Q: An aspartate sits just past the end of an acidic helix in the target, a carrier domain-containing protein from Paracoccaceae. How does an antibody Fv meet it?

Target: MTTADEIEARILDLLSAKVKSETAVTRETNIVADTGLDSVSVMDFVLELEDEFDINIPLDRIAEVKTVADLAKAVQDLGKTS

Starting Fv: VH: EVQLQQSGPELVKPGASVKMSCKASGYPIFLKAINWVKQSHGKSLEWIGRIDMEDGEAFYNQKFKGKATLTVDKSSRTAHMELRSLTSADSALYFCVRKHNTRRKFNYYWGQGTTVTVSS VL: DILLTQSPAILSVSPGERVSFSCRASQSVSNYLHWYQQRTNGSPRLVIKYASQLNSGIPSRFSGSGSGTDFTLSINSVESEDIADYYCQQDLDIPLTFGGGTKLEIK

Predicted starting complex, target first:
Amino acid sequence: MTTADEIEARILDLLSAKVKSETAVTRETNIVADTGLDSVSVMDFVLELEDEFDINIPLDRIAEVKTVADLAKAVQDLGKTS
Amino acid sequence: EVQLQQSGPELVKPGASVKMSCKASGYPIFLKAINWVKQSHGKSLEWIGRIDMEDGEAFYNQKFKGKATLTVDKSSRTAHMELRSLTSADSALYFCVRKHNTRRKFNYYWGQGTTVTVSS
Amino acid sequence: DILLTQSPAILSVSPGERVSFSCRASQSVSNYLHWYQQRTNGSPRLVIKYASQLNSGIPSRFSGSGSGTDFTLSINSVESEDIADYYCQQDLDIPLTFGGGTKLEIK
């Protein structure tokens, strides 16, 4: 399993824990539009990702993210830069 | 949780070199930098240096330049430290150490240590 | 290099007593001062971070105070499991430096 696959799988696990059980999440899921999470819950999820991957996600990068796949790409990029 | 597993004890002769390893397993996926610390007899702790696991850039304590060489193998998530021209002063416990620093969490994670004994 | 001087070298106390460990820096490290516990045959573990913040999983009897050059680690009611060596460490500047350690003994 590639690093990108591991990142995406972990993001899906963490997101699934935040949403209602009837909400299916995939790499195409829009984190705001498709999940019903309010802004506090979205930020809590993002902070959990930062702790999980030992990264700091700039607010302007968070604003650009729509889907799980977008977020996985951002996490991968930030993990590789100093 | 990231676990740092260090290589086993080394018994070596004066003048030789030794290379030890520090392997990361578990989470997080990104290892960042690995620091190395010497603990001498009588408990003294000295920072040797650190190495970035992505690009291999290393920073050394001036005291250890010429003694220690830090390298990485990022595909295996393993950092190495080589000590050269060993003397009895190099007999010590050597730790690898990783800093975790996000806006909500801060910790230093230590390996179990590698004992180097230089016998004359 | 920033020199950290710990005192005393040995603290010998009875169970239940309050104990304090001192660390003095040769120049200001602001709050970039951390405290470690190292039990016999163990690796150091972080107990206090940023001078005064209790690390996750550390009993609340541990506390830290100070800033700049003078720092204190305290245990308000010592237990037998607290027998260990204690070190301060600064990470304001490289080289990272450690104090010489204080050994806690229980009489």

A: That residue is Asp54. CDR-H3 of VH reaches it and the neighboring Glu50 and Asp51, while CDR-H1 covers a hydrophobic patch around Ile7 and Phe53. VL makes no contact. Numbering is sequential along each chain, and residues without a VH label are the target's. All structures and binding effects here are model predictions, not experimental findings.

Q: What does VH P28R, in CDR-H1, do?

A: It is predicted to weaken binding. VH Pro28 rests against Phe53 and Asp54, whereas arginine only grazes Asp51 and Glu52, forming no salt bridge despite its charge.

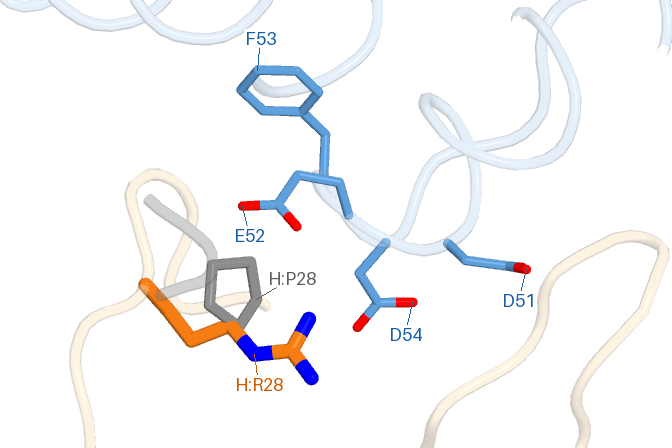
VH P28R near Phe53 and Asp54, with the old side chain gray, the new one orange and target residues blue. The close-ups each come from a single predicted structure, whose polar contacts are dashed; only those that persist from model to model count as bonds in the text.

Q: And VH R103Y, in CDR-H3?

A: This variant is predicted to bind more weakly, and its pose is uncertain. VH Arg103 lies against Leu47, pairs with Glu50 and hydrogen-bonds to the Ile57 backbone. Tyrosine cannot supply the positive charge, a likely cost.

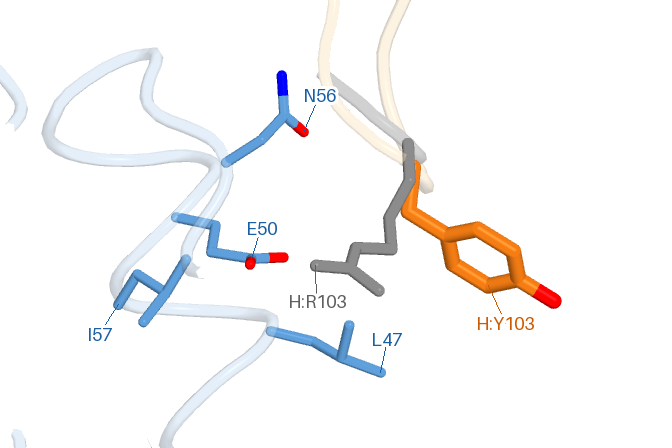
VH R103Y with Leu47, Glu50 and Ile57.

Q: What about VH R103H with R104K?

A: The pair is predicted to weaken binding greatly. VH Arg104 normally forms salt bridges with Asp44 and Asp51, so two charged anchors change at once. Neither replacement can be placed reliably.

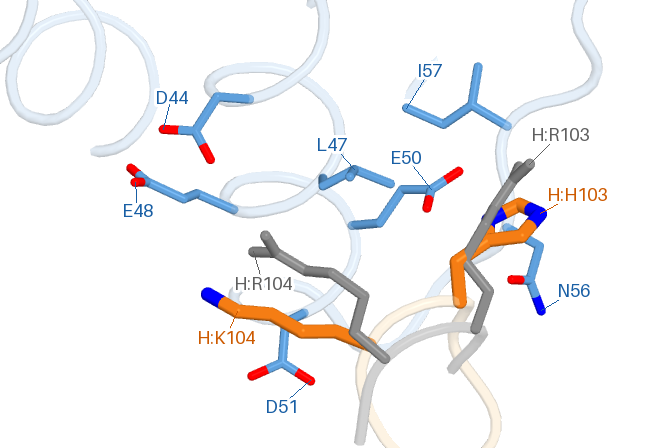
VH R103H and R104K near Asp44, Glu50 and Asp51.

Q: Suppose VH R103H comes with K105H instead?

A: Again, it is predicted to bind far more weakly, with no dependable pose. VH Lys105 lies against Asp51 in the parent sequence. Histidine is mostly neutral, so the loop probably loses two charges facing an acidic helix.

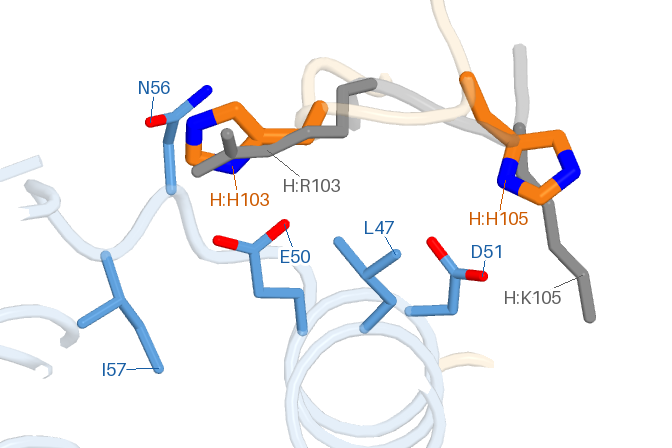
VH R103H and K105H near Glu50 and Asp51.

Q: How do VH N101Y and T102N fare?

A: They are predicted to weaken binding sharply. Originally, the VH Asn101 backbone hydrogen-bonds to Asp54 and VH Thr102 to Asp51. The new arrangement is too uncertain to implicate either mutation.

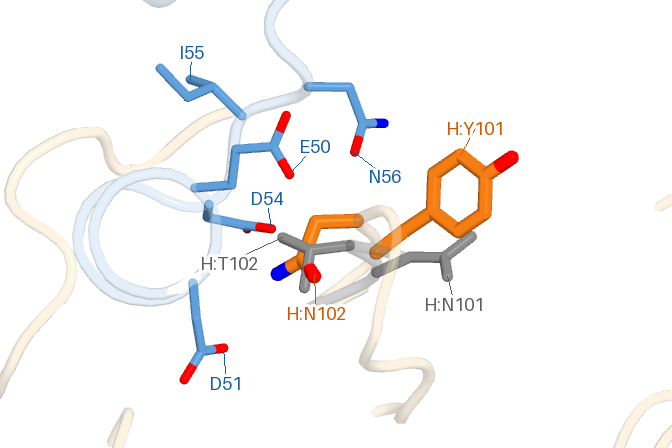
VH N101Y and T102N near Asp51 and Asp54.

Q: And VH N101H with T102I?

A: This version too is predicted to bind much more weakly. Isoleucine lacks the hydroxyl that VH Thr102 offers Asp51, but without a trustworthy pose the cause stays open.

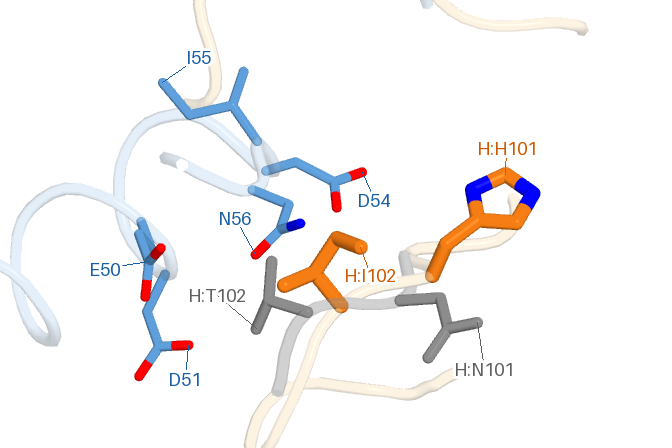
VH N101H and T102I beside Asp51, Asp54 and Ile55.

Q: What happens with VH P28I and R103H?

A: Together they are predicted to weaken binding. VH Ile28 loses steady contact with the target. VH His103 still touches Leu47 and hydrogen-bonds to Glu50, but the salt bridge and the bond to Ile57 are gone. Either mutation could be responsible.

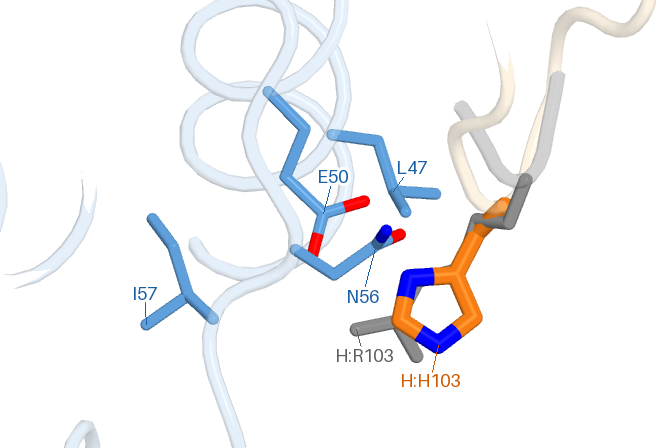
VH R103H with Leu47, Glu50 and Asn56.

Q: How about VH K32G with R98K?

A: The result is predicted to bind more weakly. Lysine preserves the salt bridge from VH Arg98 to Asp54, while glycine removes the hydrogen bond from VH Lys32 to the Asp54 backbone. That loss is a plausible cause, though untested alone.

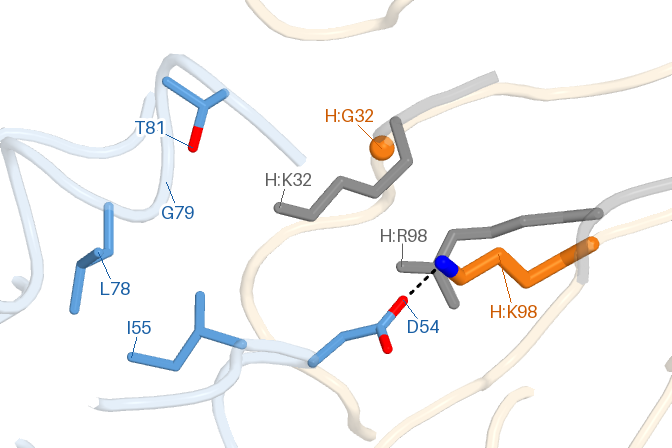
VH K32G and R98K around Asp54 and Ile55.

Q: What follows from VH I29W and H100K?

A: They are predicted to strengthen binding, and the variant becomes the parent sequence. VH Trp29 keeps the isoleucine's contacts with Glu6, Ile7 and Phe53, adds Arg10 and hydrogen-bonds to Glu52. Its broad ring and polar NH seem suited to this patch with its charged rim. VH Lys100 stays against Asp54 but loses the histidine's bond to the Asp51 backbone, and VH Pro28 loses its contacts. The mutations share the credit.

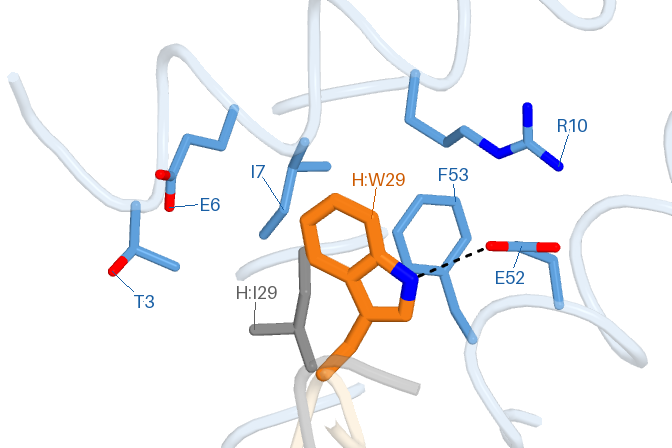
VH I29W among Glu6, Ile7, Arg10, Glu52 and Phe53.

Q: And next door, VH F30W?

A: It is predicted to weaken binding. VH Phe30 nestles among Ile7, Phe53, Ile55, Val75, Gln76 and Gly79. Tryptophan keeps most of these but trades packing against Phe53 for a hydrogen bond to its backbone, and VH Trp29 stops packing against Glu52. The larger ring may fit less well.

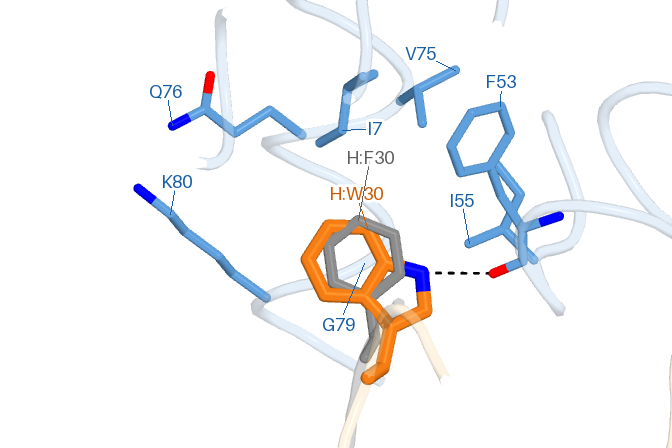
VH F30W among Ile7, Phe53, Ile55 and Val75.

Q: What do VH T102A and R104K do?

A: This variant is predicted to bind more tightly, and both mutations enter the parent sequence. Where threonine touched Asp54 and Ile55, VH Ala102 meets Glu50 and bonds to Asp54 through its backbone, as VH Asn101 now does too. VH Lys104 keeps the Leu47 contact but drops the arginine's salt bridge to Asp51. The smaller alanine may let the loop settle around Asp54, though neither mutation is isolated.

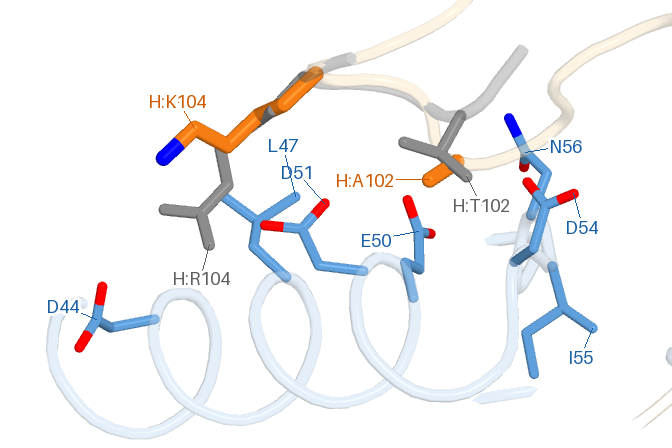
VH T102A and R104K near Leu47, Glu50, Asp51 and Asp54.

Q: What about VH W29I with K100R?

A: That combination is predicted to weaken binding severely. VH Arg100 gains salt bridges to Asp51 and Asp54, but VH Ile29 merely brushes Glu52, giving up the tryptophan's broad contact. VH Phe30 also leaves Val75. The added charge pairs apparently cannot compensate.

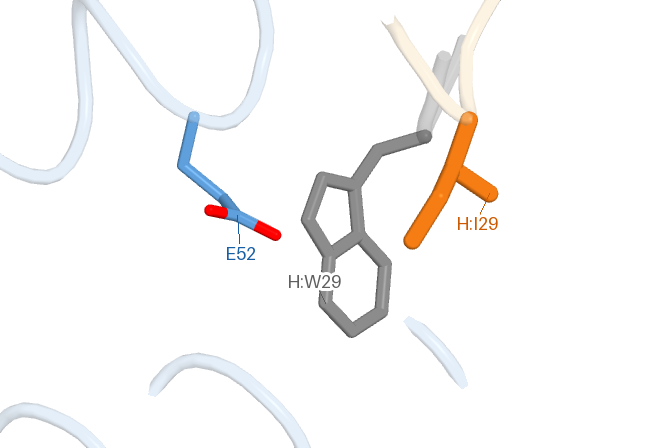
VH W29I near Glu52, with the old binder laid onto the new pose.

Q: And VH F30H with K99G?

A: It is predicted to bind far more weakly, with no reliable placement. Histidine is more polar than VH Phe30, perhaps a poor match for Ile7 and Val75. VH Lys99 hardly reaches Asp54, but glycine there could loosen the loop.

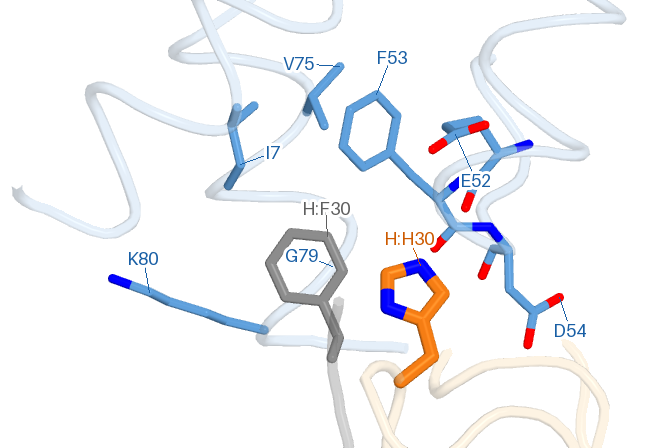
VH F30H near Ile7, Phe53 and Val75, with the variant laid onto the earlier design's pose.

Q: How does VH K32Y with R103V turn out?

A: These mutations are predicted to weaken binding greatly. They remove the positive side chains that bond to the Asp54 backbone and to Glu50. That probably matters, although the resulting pose is unresolved.

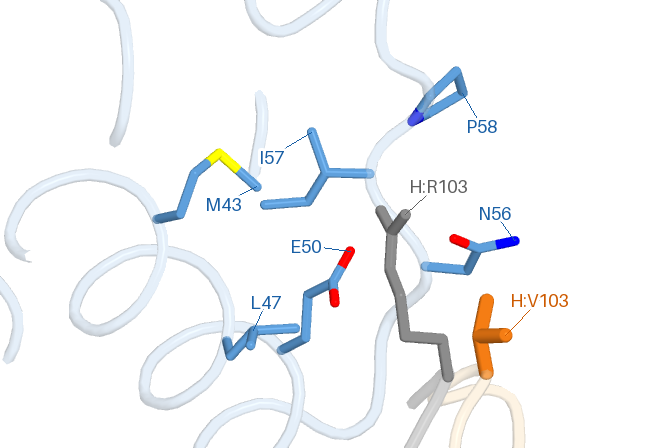
VH R103V near Leu47, Glu50 and Ile57.

Q: And VH K32L with K104F?

A: The variant is predicted to bind much more weakly. VH Phe104 still touches Leu47, but VH Leu32 no longer holds Asp54, and VH Trp29 comes away from Glu6, Ile7 and Arg10. New salt bridges elsewhere, to Asp54 and Lys80, seem insufficient to offset this.

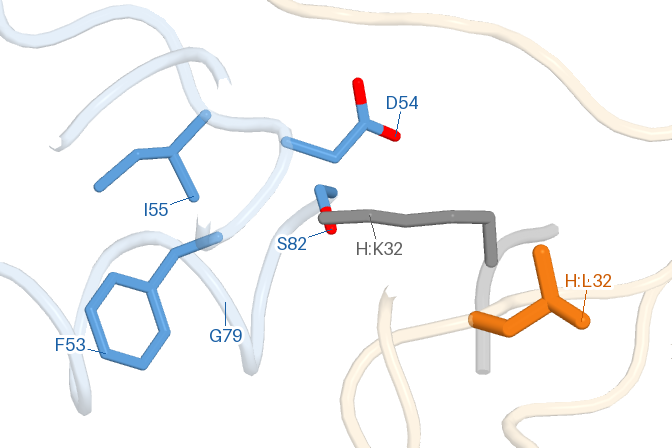
VH K32L near Phe53, Asp54 and Ser82.

Q: What does VH A102S change?

A: Binding is predicted to stay about the same, so the parent sequence keeps alanine. Serine retains the Glu50 and Asp54 contacts and adds a hydrogen bond to Asp51, which may only repay the cost of taking both groups out of water.

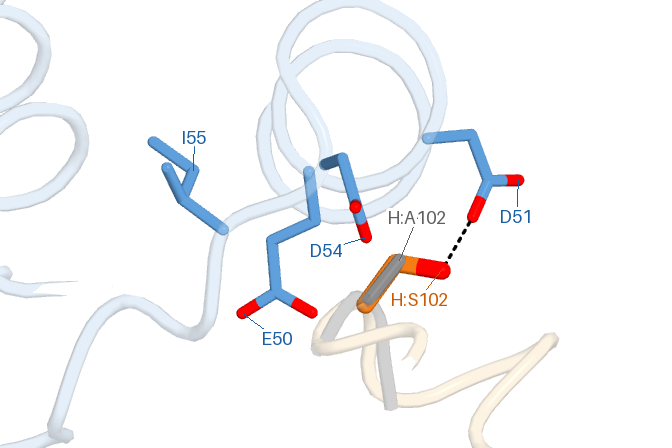
VH A102S beside Glu50, Asp51 and Asp54.

Q: And VH N101Y alone?

A: It is predicted to strengthen binding and joins the parent sequence. Tyrosine keeps the asparagine's backbone bond to Asp54 and its contacts with Asp54 and Ile55, then extends to Ser82. The extra covered surface probably helps. Its poor showing in the earlier step may reflect the accompanying VH T102N or the different parent sequence.

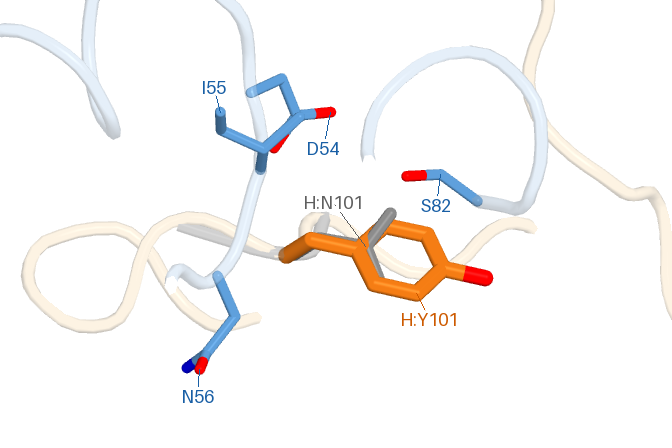
VH N101Y with Asp54, Ile55 and Ser82.

Q: What about VH F30W with K100V?

A: The pair is predicted to weaken binding drastically. VH Trp30 retains only Phe53 and Gly79, losing Ile7, Val75 and Gln76, while VH Val100 scarcely reaches Asp54. VH Trp29 also loses its bond to Glu52. The larger ring again looks unsuitable, though valine may contribute.

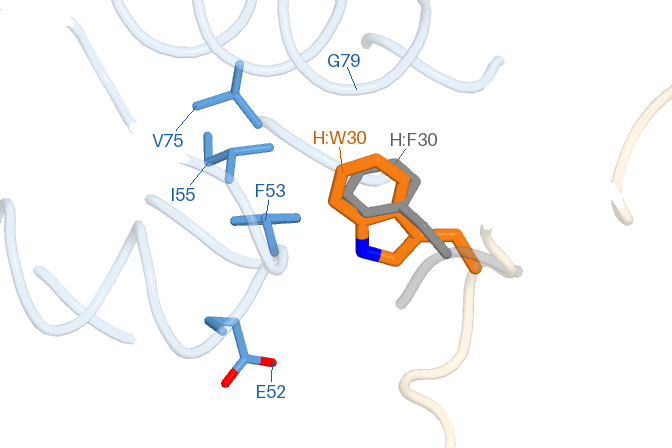
VH F30W near Phe53, Val75 and Gly79, with the old binder laid onto the new pose.

Q: Which design comes out best overall?

A: The one carrying VH I29W, H100K, N101Y, T102A and R104K. It is predicted to bind far more tightly than the starting Fv, with a confidently modelled interface.

Final Fv: VH: EVQLQQSGPELVKPGASVKMSCKASGYPWFLKAINWVKQSHGKSLEWIGRIDMEDGEAFYNQKFKGKATLTVDKSSRTAHMELRSLTSADSALYFCVRKKYARKKFNYYWGQGTTVTVSS VL: DILLTQSPAILSVSPGERVSFSCRASQSVSNYLHWYQQRTNGSPRLVIKYASQLNSGIPSRFSGSGSGTDFTLSINSVESEDIADYYCQQDLDIPLTFGGGTKLEIK

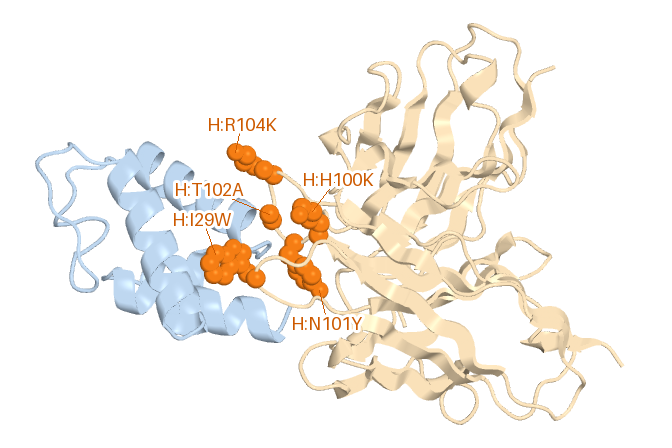
The final complex, with the target pale blue, the binder pale orange and side chains that differ from the start as orange spheres.

Q: So what does this target want from a binder?

A: The predictions favor aromatic cover for the hydrophobic patch: VH Trp29 across Ile7 and Phe53, bonding to Glu52, and VH Phe30 reaching Val75. Around Asp54 they favor VH Lys32 and Lys100, plus backbone hydrogen bonds from VH Tyr101 and a small residue, alanine or serine, at VH 102. The acidic helix suits long, positive side chains: VH Arg103 pairs with Glu50, and in the final model VH Lys104 and Lys105 both pair with Asp51.

The predictions argue against enlarging VH Phe30, replacing VH Arg103 with neutral residues, or giving up VH Lys32, although that last change appears only in pairs. They also discourage trading broad aromatic contact for extra salt bridges.